Side-chain swaps in a minibinder against an Actinomycetota cytotoxin

The target was a cytotoxin from Actinomycetota, possibly a single domain of it. Its site was a largely helical surface, with a hydrophobic patch bordered by charged side chains.

Target sequence: MSYLFKIPDSFKKTAKKKPKQMQERIAECITLLVENPRNPRLNSHKMKGTSGIWECYVDRDGNRVTFEYSADRKTIILRNNCNHDMLYRNP

Starting minibinder, 66 residues: MRVEIELTEKQREAYEEYVREFERKHGRPPTSPREIIRATIYARLYSVIFGGEKEFGANNRIRIRN

The two are predicted to dock like this:
Amino acid sequence: MSYLFKIPDSFKKTAKKKPKQMQERIAECITLLVENPRNPRLNSHKMKGTSGIWECYVDRDGNRVTFEYSADRKTIILRNNCNHDMLYRNP
Amino acid sequence: MRVEIELTEKQREAYEEYVREFERKHGRPPTSPREIIRATIYARLYSVIFGGEKEFGANNRIRIRN
Repeated sequence: MSYLFKIPDSFKKTAKKKPKQMQERIAECITLLVENPRNPRLNSHKMKGTSGIWECYVDRDGNRVTFEYSADRKTIILRNNCNHDMLYRNP
Repeated sequence: MRVEIELTEKQREAYEEYVREFERKHGRPPTSPREIIRATIYARLYSVIFGGEKEFGANNRIRIRN
């Protein structure tokens, strides 16, 4: 009802390299994002120093998903999935 | 309101895995409409990311009846 989701091949490629348990956590995180990007459990927020890149929490272990909104605001475009320490290299 | 949702074989497998994990955590299957809808979103999303199906909400078939 709210947004279409675009899941680029690069996002899938990174996610497929993760262990099965992490793949399940990522899928669950994005499930909550599809339901409501403002779900408090996600802690969705704009990344400092970027022009519209957002991040949300996958788990308590520092794993994150990043995303952006399309220009017409109808689509959420997933970007990356990785540990927080690695995101500053490629958000 | 009645919701009927058609799942592919891969989506049904992911749905059943989610239900097993939900039951392990909560001691019961998902039963509320919200819980069932979330399980369905998870199943479709998992299949798109890991199962080679088309993107969620783009070309997937979703049928909802009120």

At the start, the binder's second helix supplied most of the interface. Its Ile41, Tyr42, Leu45, Tyr46, Ile49 and Phe50 covered a patch that included target Ile7, Ala15, Ala27, Ile30 and Val34. At the edges, binder Glu17 paired with target Lys20, and binder Arg38 with target Glu35. All structures and binding outcomes here were computed predictions, and none was measured. Each mutant was made from, and compared with, the parent sequence, meaning the best design up to that point.

1. Phe50Leu + Glu53Lys was far less likely to bind, by the model, and was dropped. Phe50, on the second helix, had rested against target Ala15, Lys16 and Gln23, whereas Glu53, in a loop, had no lasting partner. The mutant could not be placed reliably on the target. Loss of the broad aromatic ring was a plausible cause, although the charge reversal could also have contributed.

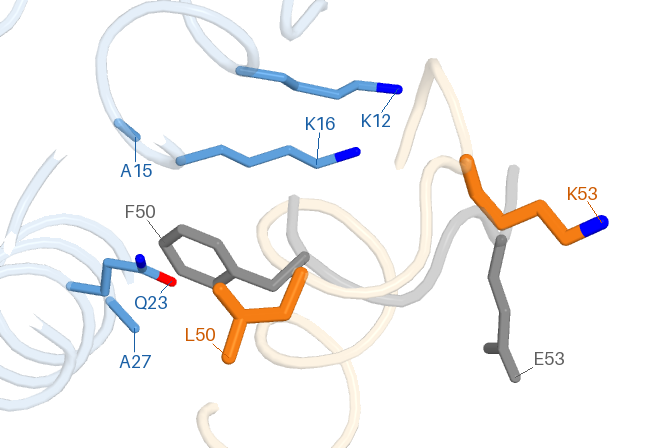
Phe50Leu + Glu53Lys near target Ala15, Lys16 and Gln23, with old side chains gray, new ones orange and target residues blue. These views use one predicted model apiece and draw its polar contacts as dashes; the description keeps to bonds found in a majority of the models.

2. Glu21Arg + Phe56Lys made binding more likely in the model, and this mutant became the parent sequence. On the first helix, Glu21 had made no persistent contact, but Arg21 lay against target Glu24 and formed salt bridges with both Glu24 and Glu28. Binder Tyr18 also came to rest on target Glu28. Position 56, on the third helix, had no steady partner before or after, so the gain probably came from offering a positive charge to an acidic patch.

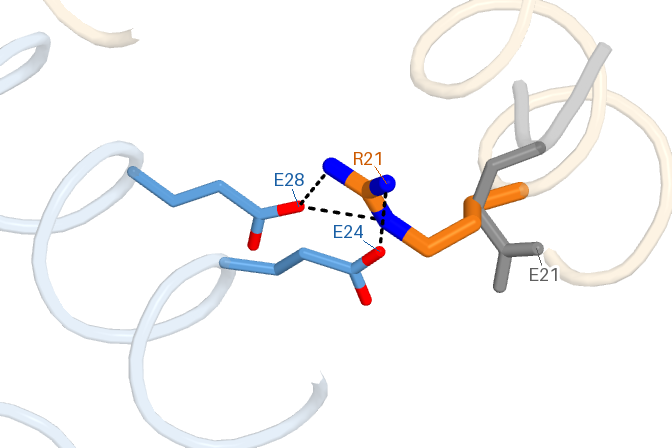
Glu21Arg beside target Glu24 and Glu28.

3. With Leu45Phe + Phe50Glu, predicted binding became far less likely, and the parent sequence stayed. Leu45, in the middle of the second helix, had sat against target Ile30 and Thr31, and Phe50 against target Ala15, Lys16 and Gln23. No dependable arrangement of the complex emerged. A ring at 45 may have crowded the interface, and a carboxylate at 50 would be costly to bury, but the two effects were not separated.

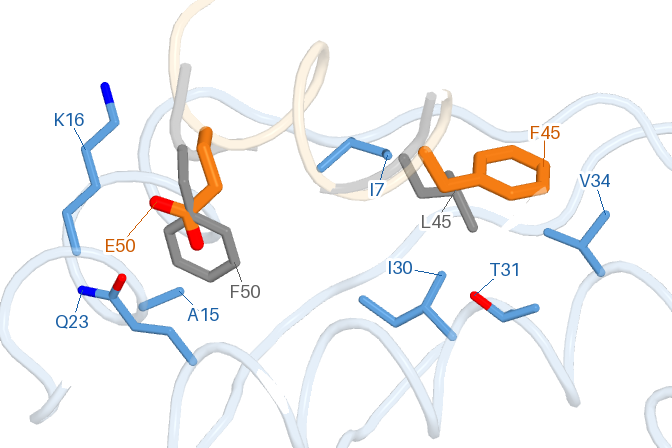
Leu45Phe + Phe50Glu laid onto the parent's pose, with target Ala15, Lys16, Gln23, Ile30 and Thr31.

4. Arg21Val + Arg38Met left the design far less likely to bind, by the model, and was set aside. The short Val21 lost the salt bridges to target Glu24 and Glu28, and binder Tyr18 also left Glu28. On the second helix, Arg38 had touched target Leu32 and paired with Glu35, while Met38 lay against target Thr31 and Glu35 without a charge. Binder Arg34 picked up a bridge to Glu35, apparently too little to offset the removal of two arginines from this acidic face.

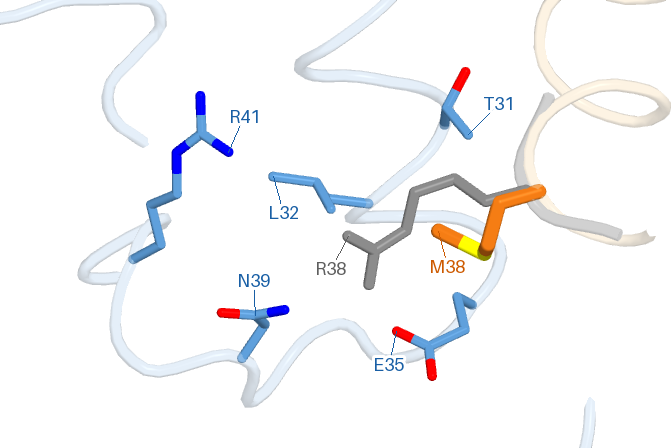
Arg38Met among target Thr31, Leu32, Glu35 and Arg41.

5. Lys25Ser + Ile49Trp was predicted to be far less likely to bind and was not kept. Position 25, on the first helix, had no steady contact in either form. On the second helix, Ile49 had fitted against target Ile7 and Lys12. Trp49 instead reached target Phe11, Ala15, Ile26, Ala27 and Ile30, with a backbone hydrogen bond to Lys16, and the binder shifted on the target. The large indole touched more residues, but perhaps only by pushing the helix out of a better position.

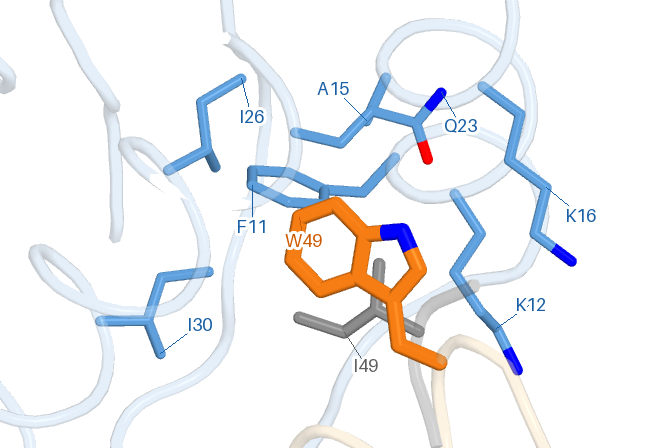
Ile49Trp with target Phe11, Lys12, Ala15, Lys16, Ile26 and Ile30.

6. For Val48Met + Phe50Leu, both on the second helix, the model judged binding far less likely, so neither swap was retained. Met48, like the valine, only grazed target Ile7 and Lys12. Leu50 met the same target Ala15, Lys16 and Gln23 as the phenylalanine, so these contacts did not explain the large drop. Leucine at 50 had now appeared in two poor mutants, which suggested, without isolating it, that its branched shape fitted badly.

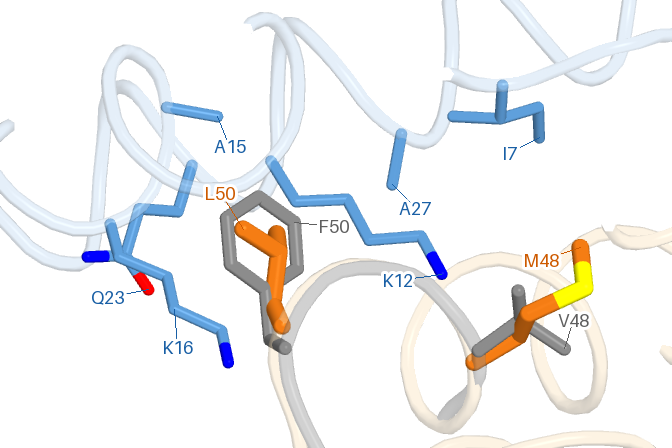
Val48Met + Phe50Leu near target Ile7, Lys12, Ala15, Lys16 and Gln23.

7. Tyr42Asn + Ile49Gln came out far less likely to bind in the model and was discarded. Tyr42 had covered target Ala27, Glu28 and Thr31, and Ile49 had met target Ile7 and Lys12. With amides at both second-helix positions, the model found no convincing way to seat the binder. Polar groups that prefer water were probably poor replacements for these packing surfaces.

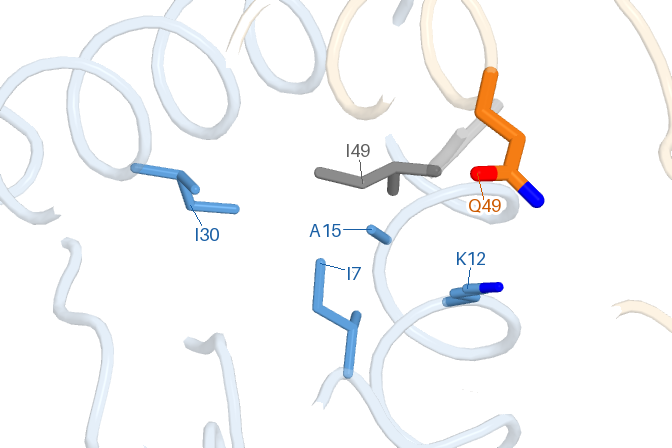
Ile49Gln beside target Ile7, Lys12, Ala15 and Ile30.

8. Arg21Met + Leu45Gln made modelled binding far less likely, leaving the parent sequence in place. Met21 held none of the arginine's contacts with target Glu24 and Glu28. Gln45 touched target Ile30 and Val34, where leucine had touched Ile30 and Thr31, and the binder changed position. Both the missing salt bridges and the amide among hydrophobic neighbours could have contributed.

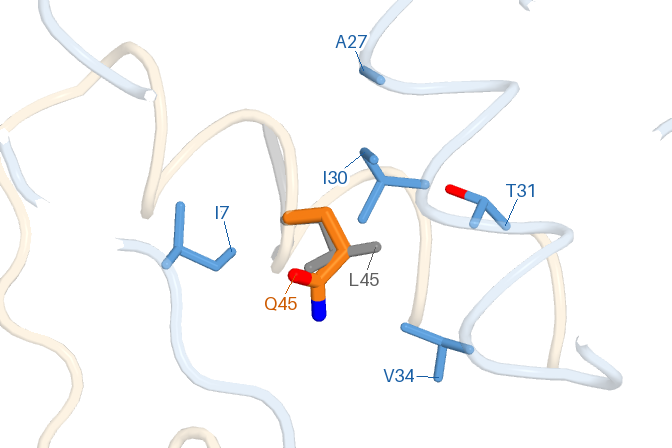
Leu45Gln with target Ala27, Ile30, Thr31 and Val34.

9. Arg21Tyr + Leu45Gln was also far less likely to bind, by the model, and was dropped. Tyr21 lay against target Glu28 and hydrogen-bonded to it, but could not reproduce the arginine's salt bridges. Gln45 again met target Ile30 and Val34. Restoring a neutral contact at 21 was therefore not enough, whether because the charge mattered, the glutamine was harmful, or both.

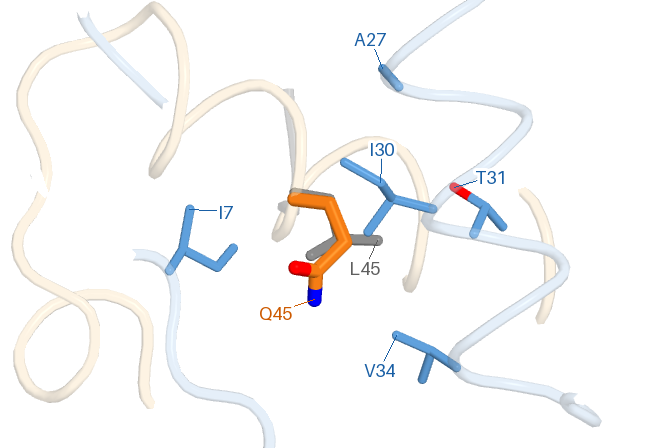
Leu45Gln among target Ile7, Ile30, Thr31 and Val34.

10. Ile41Lys + Leu45Ile was more likely to bind, by the model, and both second-helix swaps entered the parent sequence. Lys41 gave up the isoleucine's contacts with target Thr31 and Val34 for a hydrogen bond to target Ser2. Ile45 kept target Ile30 and Thr31 and added Phe5, on a strand. Binder Val48 also gained target Phe5, Glu55 reached target Lys6, and Arg34 paired with target Glu35, while binder Tyr18 and Arg38 lost some packing. Extending the interface onto the strand plausibly explained the gain, though neither swap was tested alone.

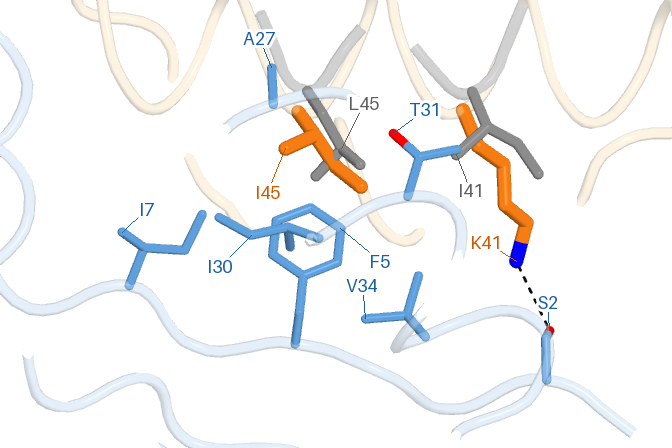
Ile41Lys + Leu45Ile with target Ser2, Phe5, Ile30, Thr31 and Val34.

11. Val48Asn + Lys54Glu left the predicted likelihood of binding about the same and was not adopted. Val48 had rested on target Phe5 and Ile7, whereas Asn48 hydrogen-bonded to target Lys12. Loop position 54 had no steady partner with either charge. Binder Glu55 and Ala58 lost their hold on target Phe5, Lys6 and Ile7, so the new polar bonds may have roughly balanced the losses.

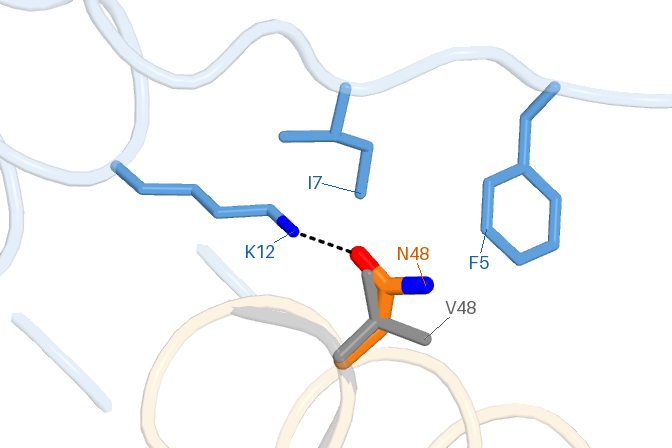
Val48Asn near target Phe5, Ile7 and Lys12.

12. After Lys25Arg + Lys54Glu, the design was about as likely to bind as before, by the model, and the parent sequence stood. In this parent, Lys25 sat near the like charge of target Arg41. Arg25 formed a salt bridge with target Glu28 instead, and Glu54 again found no partner. The better-looking charge pairing brought no clear benefit, perhaps because water competes well for salt bridges at the edge of an interface.

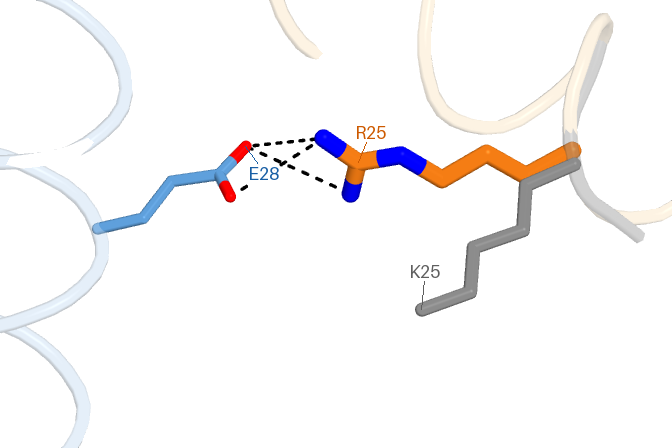
Lys25Arg beside target Glu28.

13. Lys41Leu + Ile64Val made no clear difference to the modelled chance of binding and was not carried forward. Leu41 traded the hydrogen bond to target Ser2 for nonpolar contact with target Thr31 and Val34, much like the original isoleucine. Position 64, on the binder's second strand, stayed out of steady contact. Lysine thus seemed dispensable at 41, which pointed indirectly to Ile45 as the more useful swap in mutant 10.

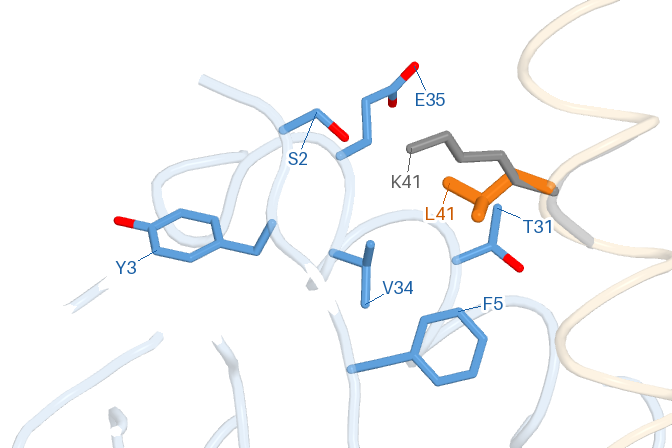
Lys41Leu with target Ser2, Phe5, Thr31 and Val34.

14. Glu17Asp + Arg61His was, by the model, about as likely to bind as the parent sequence, which was retained. On the first helix, the shorter Asp17 lost the salt bridge to target Lys20 and remained near the like charge of target Glu24. Loop position 61 had no lasting contact in either form. The bridge to Lys20 appeared to contribute little.

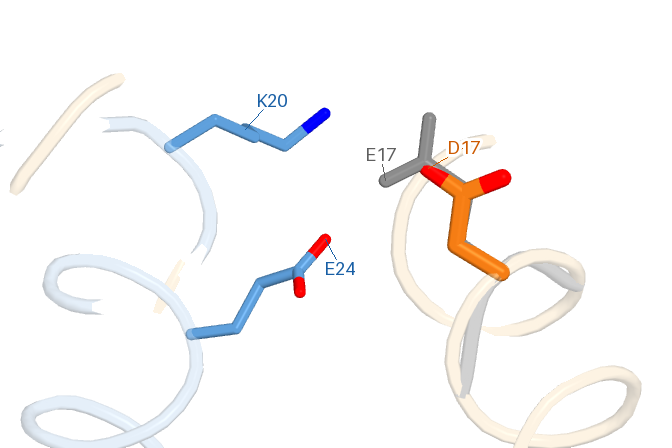
Glu17Asp near target Lys20 and Glu24.

15. With Arg34His + Val48Ile, both on the second helix, predicted binding was about equally likely, and neither swap was kept. His34 replaced the salt bridge to target Glu35 with a hydrogen bond and close packing. Ile48 held target Phe5 but not Ile7. Binder Ala58 and Asn59 lost contacts with the target strand, while Ile45 and Tyr46 gained target Ala27 and Gln23, respectively, in what may have been an even exchange.

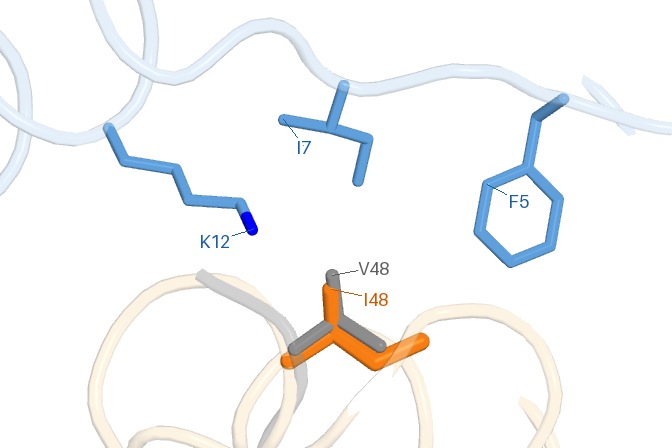
Val48Ile beside target Phe5, Ile7 and Lys12.

16. Arg21Phe + Phe50Arg made binding less likely in the model and was rejected. Phe21 lost the salt bridge to target Glu24 and only brushed Glu28. Arg50 skimmed target Lys16 and Gln23 and no longer reached Ala15, and neighbouring binder Ile49 lost target Ile7. The mutant had put a ring beside acidic residues and a charge where a ring had fitted, and either mismatch could have caused the decline.

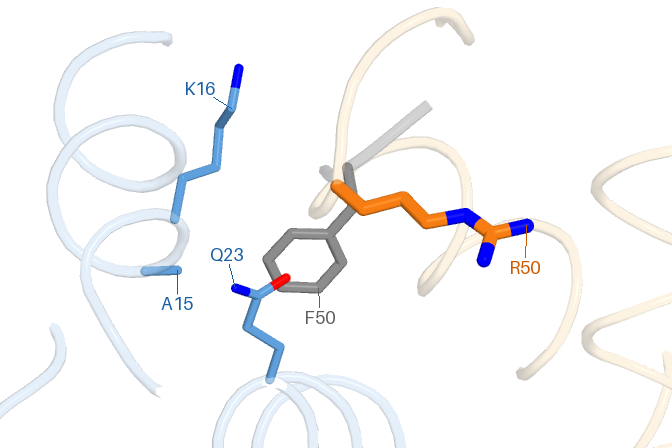
Phe50Arg with target Ala15, Lys16 and Gln23.

17. Arg38Ser + Phe50Met left the computed likelihood of binding essentially level, so the parent sequence remained. Ser38 hydrogen-bonded to target Glu35, and the salt bridges from binder positions 34 and 38 both disappeared. So did the arginine's closeness to target Arg41, which may have softened that loss. Met50 kept target Ala15, Lys16 and Gln23, and its flexible, unbranched chain perhaps followed that surface better than leucine had, although the parent sequence and accompanying swaps differed.

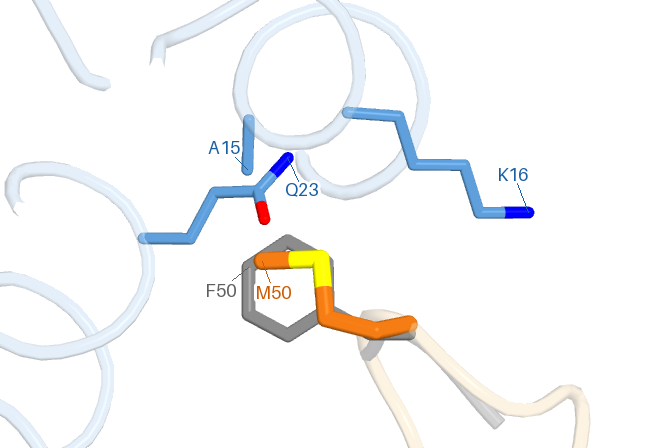
Phe50Met near target Ala15, Lys16 and Gln23.

The best design overall was mutant 10, carrying Glu21Arg + Ile41Lys + Leu45Ile + Phe56Lys relative to the start. By the model, it was far more likely to bind than the starting design, and its interface was predicted with confidence.

Final sequence: MRVEIELTEKQREAYEEYVRRFERKHGRPPTSPREIIRATKYARIYSVIFGGEKEKGANNRIRIRN

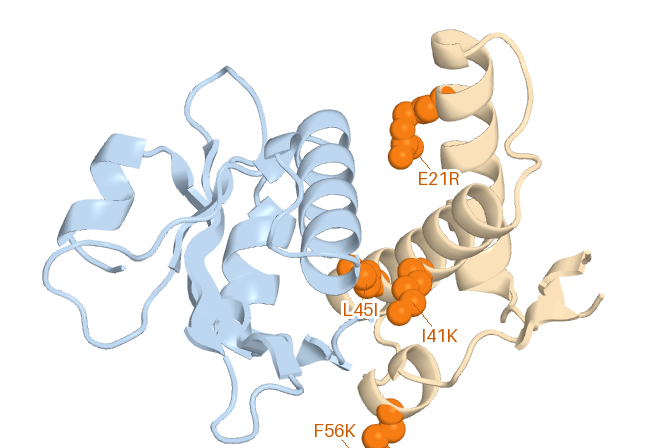
The whole final complex, with the target pale blue, the binder pale orange and side chains that differ from the start as orange spheres.

The predictions favored a second helix with a hydrophobic face: Tyr42 and Tyr46 over target Ala27, isoleucine at 45 against target Phe5, Ile30 and Thr31, isoleucine at 49 against target Ile7 and Lys12, and phenylalanine or methionine at 50 by target Ala15. Beside this core, they favored arginine at binder position 21 facing target Glu24, and a basic or hydrogen-bonding partner at 34 and 38 for target Glu35. In the best design, Glu55, Ala58 and Asn59 of the third helix extended the interface along target Leu4 to Ile7. Binder positions 17, 25, 34, 38, 41 and 48 each tolerated at least one alternative.

The predictions argued against glutamine or phenylalanine at 45, glutamine or tryptophan at 49, asparagine at 42, leucine or a charge at 50, and loss of the positive charge at 21. Because every mutant carried two swaps, these preferences remained inferences from pairs.